Mutating a nanobody against a DUF35 domain-containing protein

The target was a DUF35 domain-containing protein from Actinomycetes, possibly one domain of a larger chain.

Target sequence: MSAHEFTNTRDRPRLDRDSGRLVGTRCTECGAVSWPGRAVCYRCGQATMAISEFANRGRILSYTTVWVARPGLAPPYTLGQIQLDDDGPLVFGHIRELGDGTRVPVPVRMVVADTDDAVPPFWFEPA

Starting nanobody (VHH): QVQLQESGGGLVQAGGSLRLSCAASGNIFSRYTMGWYRQAPGKEREFVAAILSSGGTGYADSVKGRFTISRDNAKNTVYLQMNSLKPEDTAVYYCASVQSGYWGQGTQVTVSS

Predicted starting complex, target first:
Amino acid sequence: MSAHEFTNTRDRPRLDRDSGRLVGTRCTECGAVSWPGRAVCYRCGQATMAISEFANRGRILSYTTVWVARPGLAPPYTLGQIQLDDDGPLVFGHIRELGDGTRVPVPVRMVVADTDDAVPPFWFEPA
Amino acid sequence: QVQLQESGGGLVQAGGSLRLSCAASGNIFSRYTMGWYRQAPGKEREFVAAILSSGGTGYADSVKGRFTISRDNAKNTVYLQMNSLKPEDTAVYYCASVQSGYWGQGTQVTVSS
Repeated sequence: MSAHEFTNTRDRPRLDRDSGRLVGTRCTECGAVSWPGRAVCYRCGQATMAISEFANRGRILSYTTVWVARPGLAPPYTLGQIQLDDDGPLVFGHIRELGDGTRVPVPVRMVVADTDDAVPPFWFEPA
Repeated sequence: QVQLQESGGGLVQAGGSLRLSCAASGNIFSRYTMGWYRQAPGKEREFVAAILSSGGTGYADSVKGRFTISRDNAKNTVYLQMNSLKPEDTAVYYCASVQSGYWGQGTQVTVSS
């Protein structure tokens, strides 16, 4: 797979299905992370963001059940804040396999959908 | 590796009632949200009702006050009691394990005027 410089353009991969990991950027100067990736570090202002794959495990910090339909997404569904491991980004994402009233934080793993056109293309499940 | 099987559909006069059942196989039932969805010919599938593992429920506005979802965890079964049926309720009704993405094959409900 060809490496591409992450820029503020339309050509920004966000999920590498071969590795099963989210792809974004990490600042080489201060360590700030971004998903989706960015060319300029939001923390220090320098053009020092490098392509990075992130951990595929993390923990749920908060979640809620959504009862409102979205295109391609019938309610109810669970969305939450997931802090990825190894100083990864904070990601808002879909959560499955979580019982109601489960206390946070909850260790999770990322699951990538079997097909390219799935909605959502990935989600998190308790580990 | 979960199978969902709907039953209880049929033909009914407007104003009548039906009770749909969805039997689940496998061991995911008690942990997960179960839901009912419906699709009329030529229309997109729409949400009808869902019941959380905790027992909390949600309904589409078009069915509130007329339909009641319930679950029996001992029988691995979810029910949809449909009262005051209208011709616009005519559709194929699907049971789903929402968080796992499993769907039944559907049961036809036809409401005649």

The starting design could not be placed reliably anywhere on the target. All structures and effects here came from comparing predicted interfaces, and none was measured. Each trial mutated the best design so far, called the template, within its binding loops, CDR1 to CDR3. Numbering runs sequentially along each chain and follows no antibody scheme.

Trial 1. R31L in CDR1 and S54A in CDR2 replaced two polar binder residues, neither with an identifiable partner, with nonpolar ones. The pair was predicted to be neutral and was not kept. The nanobody's position remained uncertain, so contacts offered no explanation.

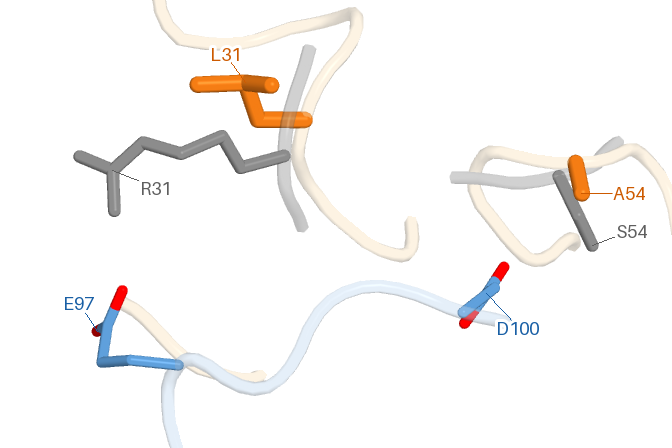
R31L and S54A with target E97 and D100; in close-ups, old side chains are gray, new ones orange and target residues blue. In every panel, a dashed line is a polar contact in that particular model; a bond that most other predictions lack is treated as absent in the text.

Trial 2. Y32K exchanged a CDR1 ring for a positive charge, and S53N put an amide in CDR2. Neither old residue had dependable contacts. Predicted binding hardly changed, and the starting design remained the template. There was still no convincing placement.

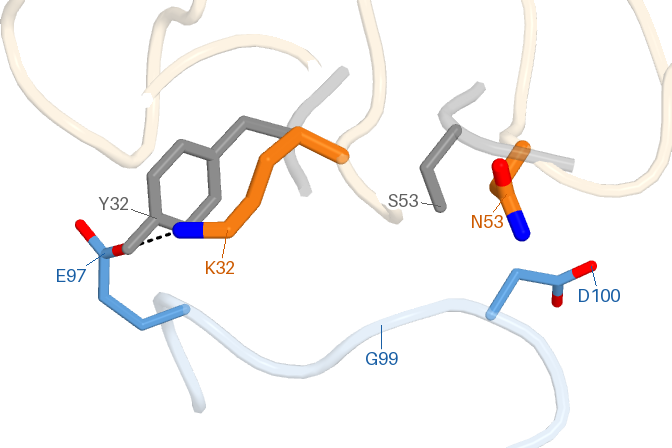
Y32K and S53N with target E97, G99 and D100.

Trial 3. G58A in CDR2 and S100P in CDR3 altered two more positions without known partners. Together they were predicted to diminish binding and were dropped. Both restrict backbone freedom, which may have hindered the loops, but no reliable complex emerged to support that idea.

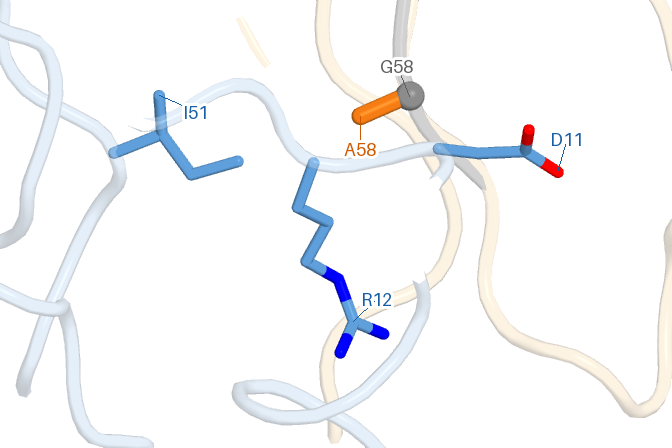
G58A with target D11, R12 and I51, with the old binder laid onto the new pose.

Trial 4. Y32F removed a hydroxyl from CDR1, while S100R put a long, positive side chain in CDR3. The old residues had no established contacts. This combination was predicted to be deleterious and was discarded. With the placement still unresolved, the cause was unclear.

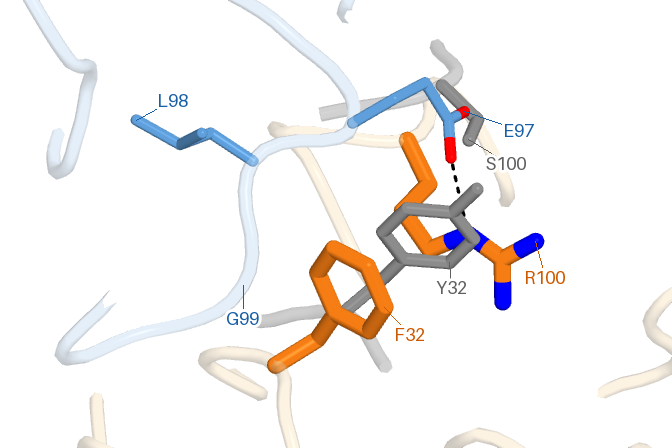
Y32F and S100R with target E97, L98 and G99.

Trial 5. R31Y and Y32F in CDR1 were combined with G101Y in CDR3, all at positions lacking defined partners. The set was predicted to boost binding and became the template. The nanobody now had a definite seat: its Y31 made a backbone-to-backbone hydrogen bond with target D100, its F32 lay against target E97 and G99, and its Y101 rested on target R96. The rings may have helped it settle along this target loop, although no single mutation could be credited.

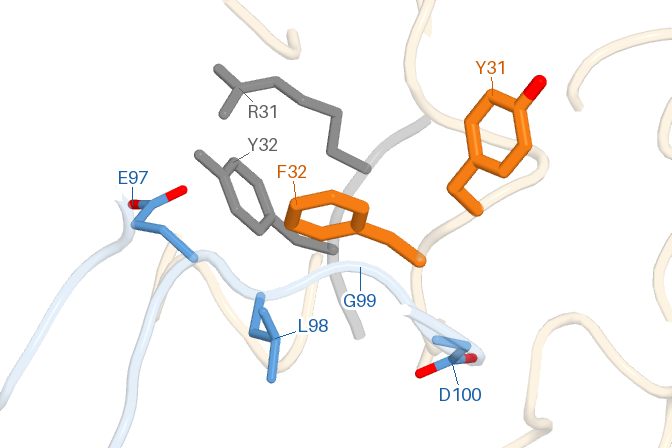
Y32F and R31Y with target E97, L98, G99 and D100.

Trial 6. S53G removed the side chain of a CDR2 serine that pressed against target D100 and hydrogen-bonded to it through both backbone and hydroxyl. The prediction was neutral, so serine stayed. Glycine only grazed the aspartate, suggesting that these bonds were dispensable, perhaps because other binder residues also held it.

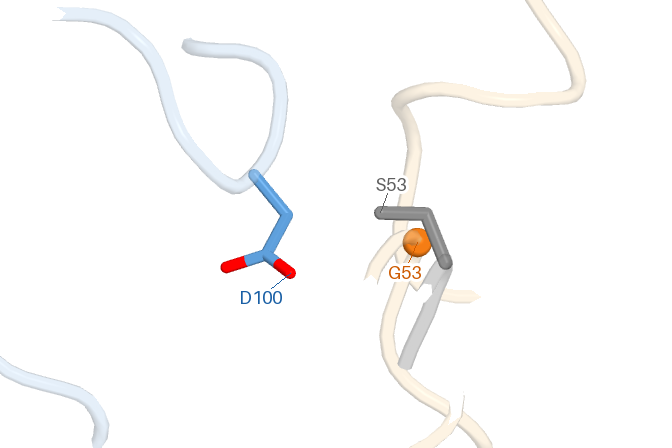
S53G with target D100.

Trial 7. S54F placed an aromatic ring at a CDR2 position where serine had no lasting contact with the target. It was predicted to be beneficial and was carried forward. The phenylalanine lay against target D100, probably helping by covering surface that serine could not reach.

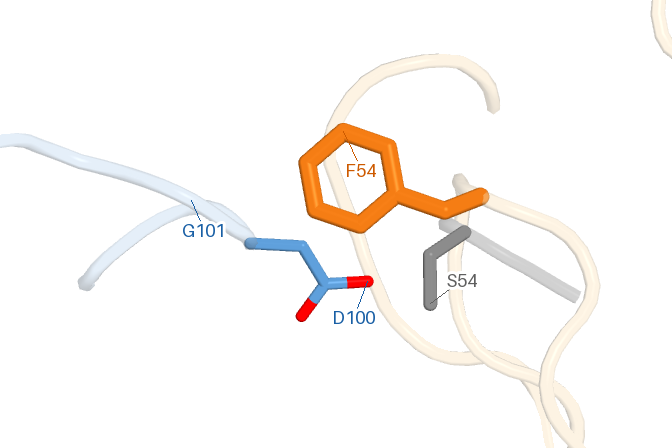
S54F with target D100 and G101.

Trial 8. S53A, S100A and Y101R changed two serines that hydrogen-bonded to target D100 and E97, respectively, and the tyrosine resting on target R96. Predicted binding diminished sharply, and the template stood. Binder A53 kept its backbone bond and packing, A100 only brushed the glutamate, and binder Q99 gained contact with target L98. The new R101 sat close to target R96. Repulsion between these arginines was a plausible cause, though it was not tested alone.

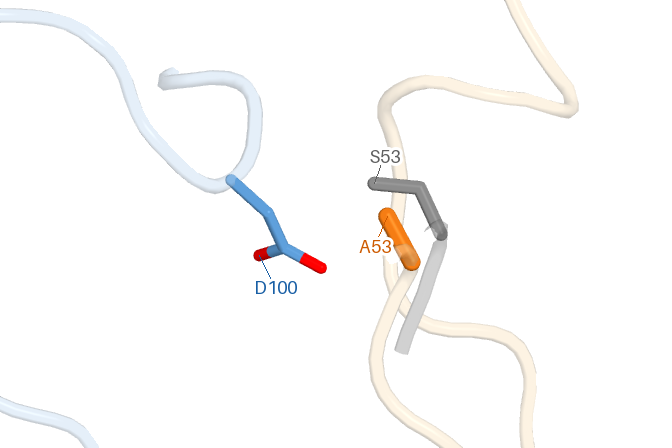
S53A with target D100.

Trial 9. Y101S shortened the CDR3 side chain that lay on target R96. This mutation was predicted to be deleterious, so tyrosine was retained. Serine made no persistent contact, and new packing between binder F32 and target L98 did not compensate. The ring probably mattered because it offered arginine a broad, uncharged face.

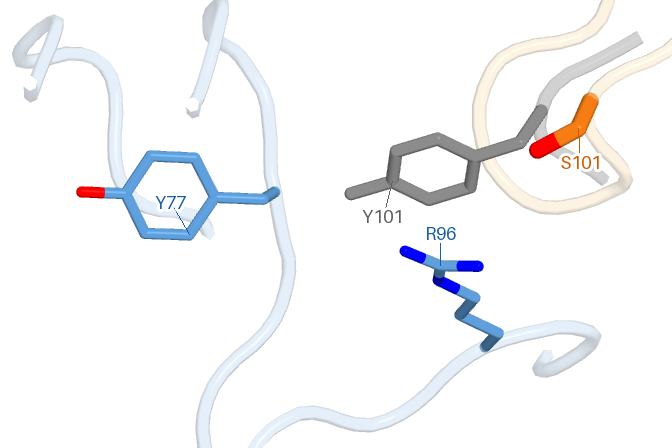
Y101S with target Y77 and R96.

Trial 10. T33G removed a CDR1 threonine whose backbone and hydroxyl both hydrogen-bonded to target D100, while S100D replaced the serine bonded to target E97. The pair was predicted to diminish binding greatly and was rejected. The nanobody no longer had a dependable placement. Losing the threonine hydroxyl, loosening the loop or bringing a negative charge toward glutamate could each have contributed.

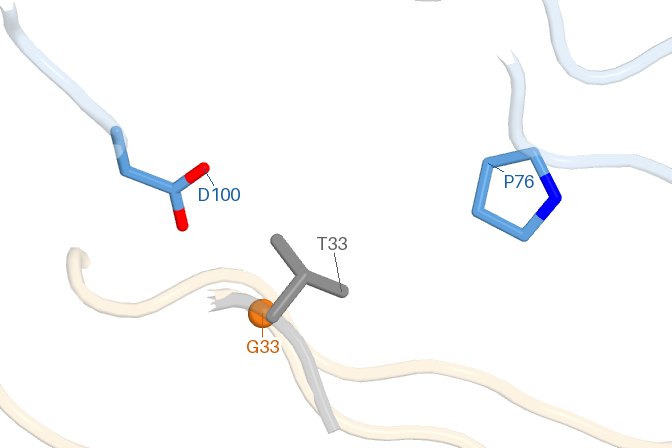
T33G with target P76 and D100.

Trial 11. F32H substituted a smaller, more polar ring for the CDR1 phenylalanine lying against target E97 and G99. Binding was predicted to diminish, and phenylalanine stayed. Histidine only skimmed target E97, G99 and D100, suggesting that a nonpolar side chain suited this surface better.

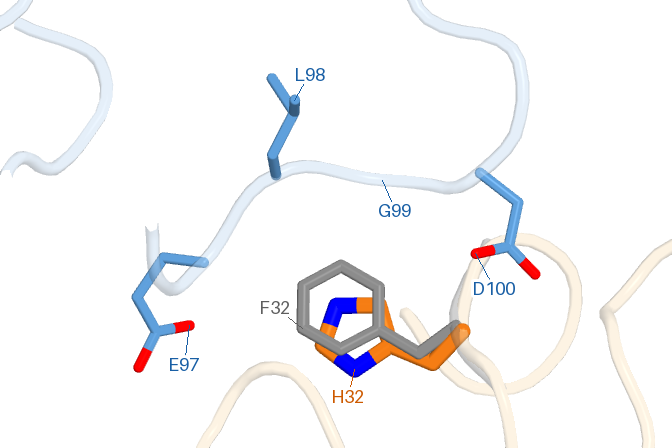
F32H with target E97, L98, G99 and D100.

Trial 12. Y31R restored the original CDR1 arginine, and Q99N shortened a CDR3 amide. The tyrosine had shared a backbone hydrogen bond with target D100, while the glutamine had bonded to that aspartate and to the backbones of target E97 and L98. The pair was predicted to be deleterious and was set aside. Both new residues kept those bonds, but binder S100 lost its bond to target E97. A subtle CDR3 shift was possible, though the contacts did not clearly explain the result.

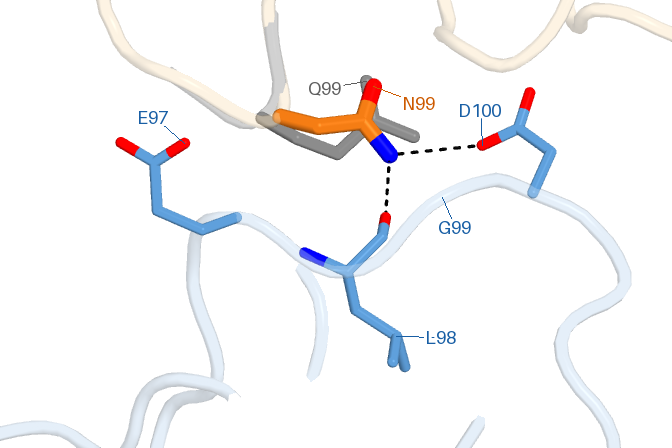
Q99N with target E97, L98, G99 and D100.

Trial 13. G58R introduced a large, charged side chain where a CDR2 glycine lightly touched target W67. The predicted effect was strongly deleterious, and glycine was kept. The variant could not be positioned with confidence. Arginine may have crowded the tryptophan or disturbed the local backbone shape.

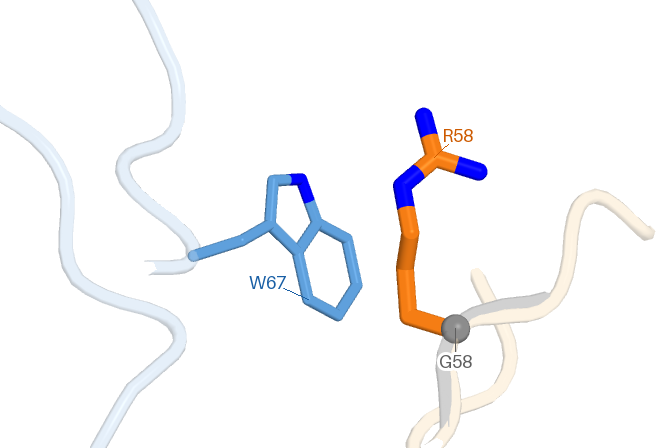
G58R with target W67, with the variant laid onto the earlier design's pose.

Trial 14. Y31G removed the ring from the residue whose backbone bonded to target D100, and S100T added a methyl group to the serine bonded to target E97. Predicted to boost binding, both entered the template. Binder G31 preserved the backbone bond, which requires no side chain. Binder T100 packed against the glutamate in place of the hydrogen bond, and binder F32 and Q99 both gained contact with target L98. A closer fit along the target loop seemed likely, but either mutation could have produced it.

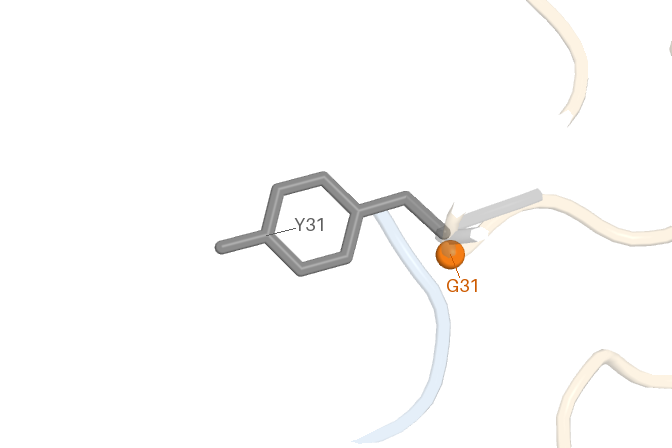
Y31G, with no target residue close enough to be drawn.

Trial 15. T33K put lysine in place of the CDR1 threonine that hydrogen-bonded to target D100. It was predicted to be highly deleterious and was not adopted. Lysine nevertheless formed a salt bridge with that aspartate and both packed against and hydrogen-bonded to target T65, while binder Q99 lost its packing on target L98. The compact threonine probably allowed a fit that an added charge pair could not replace.

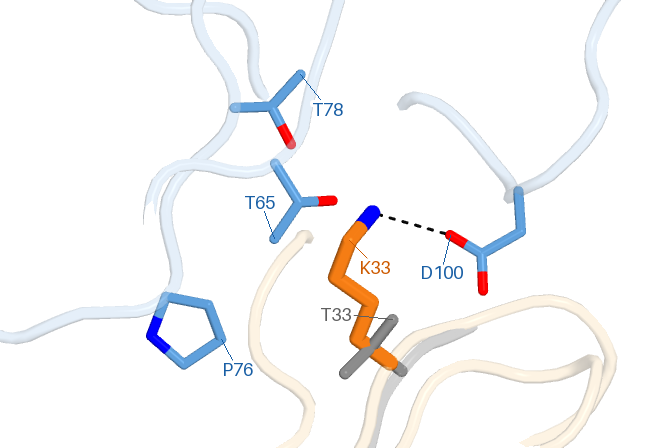
T33K with target T65, P76, T78 and D100.

Trial 16. F32L changed the CDR1 ring resting on target L98 and G99, and L52T shortened the CDR2 leucine lying against target W67 and D100. The pair was predicted to be neutral, leaving the template unchanged. Both replacements made only glancing contacts, while binder F54 gained packing on target G101. That gain may have offset the losses, and leucine, unlike the earlier histidine, kept binder position 32 nonpolar.

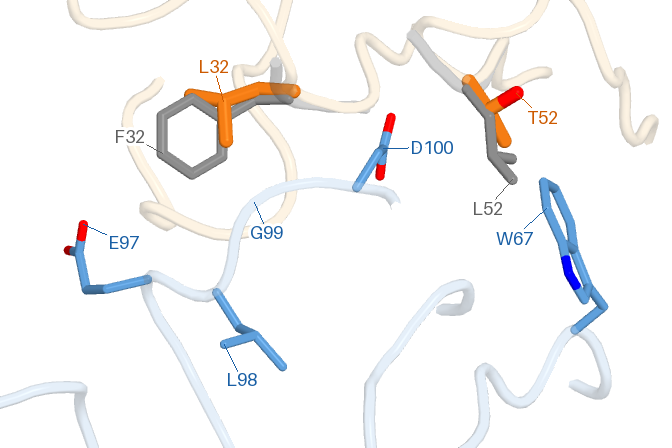
F32L and L52T with target W67, E97, L98, G99 and D100.

Trial 17. L52M and G56R altered CDR2, where the leucine touched target W67 and D100 and the glycine had no consistent partner. The combination was predicted to be beneficial and became the template. Methionine kept the same partners, and arginine found no steady contact. A more adaptable fit by methionine, or distant attraction between arginine and the acidic target loop, was conceivable, but the contacts did not explain the gain.

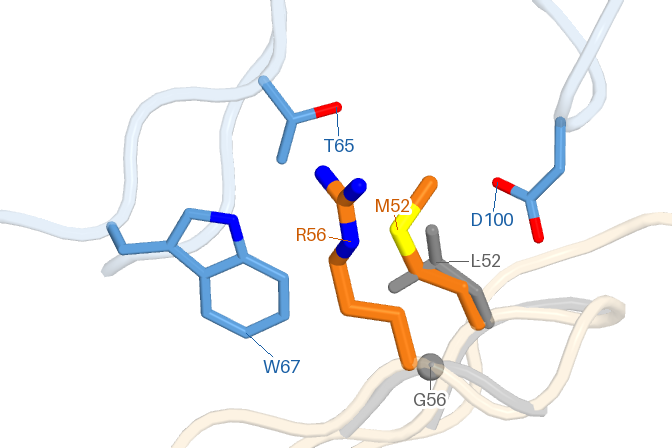
L52M and G56R with target T65, W67 and D100.

The design from trial 17 was the best overall, with a confidently modelled interface and far better predicted binding than the start. Relative to the starting nanobody, it carried R31G, Y32F, L52M, S54F, G56R, S100T and G101Y.

Final nanobody: QVQLQESGGGLVQAGGSLRLSCAASGNIFSGFTMGWYRQAPGKEREFVAAIMSFGRTGYADSVKGRFTISRDNAKNTVYLQMNSLKPEDTAVYYCASVQTYYWGQGTQVTVSS

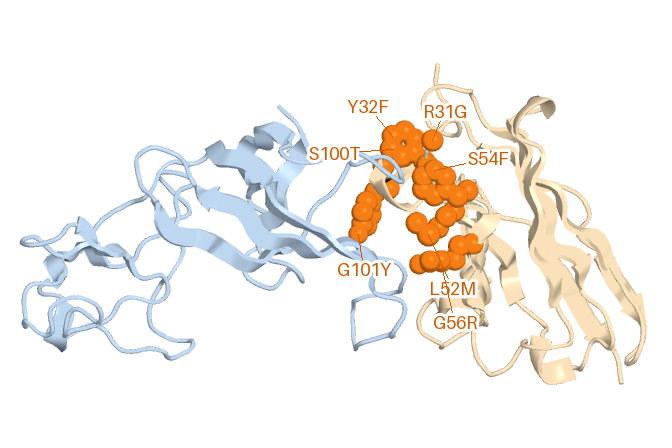
The final complex, with the target pale blue, the binder pale orange and side chains that differ from the start as orange spheres.

The predictions favored a binder that fitted closely along the target loop from R96 to D100. Target D100 was held by hydrogen bonds from binder T33, S53, Q99 and the backbone of G31. Among these, the compact threonine appeared important, whereas the serine was dispensable. Around them, the favored binder had a nonpolar side chain at 32 and aromatic rings at 54 and 101. Its G31, T100, M52 and R56 were supported only as members of paired mutations.

A second patch, target W67 and A74 to P76, met the largely hydrophobic binder residues Y37 and F47 of the framework, along with A50, M52 and V98. Of these positions, only 52 was varied. On the binder, the predictions argued against lysine at 33, arginine at 58, histidine at 32 and serine at 101. Less directly, they also disfavored placing like charges opposite target R96 or E97.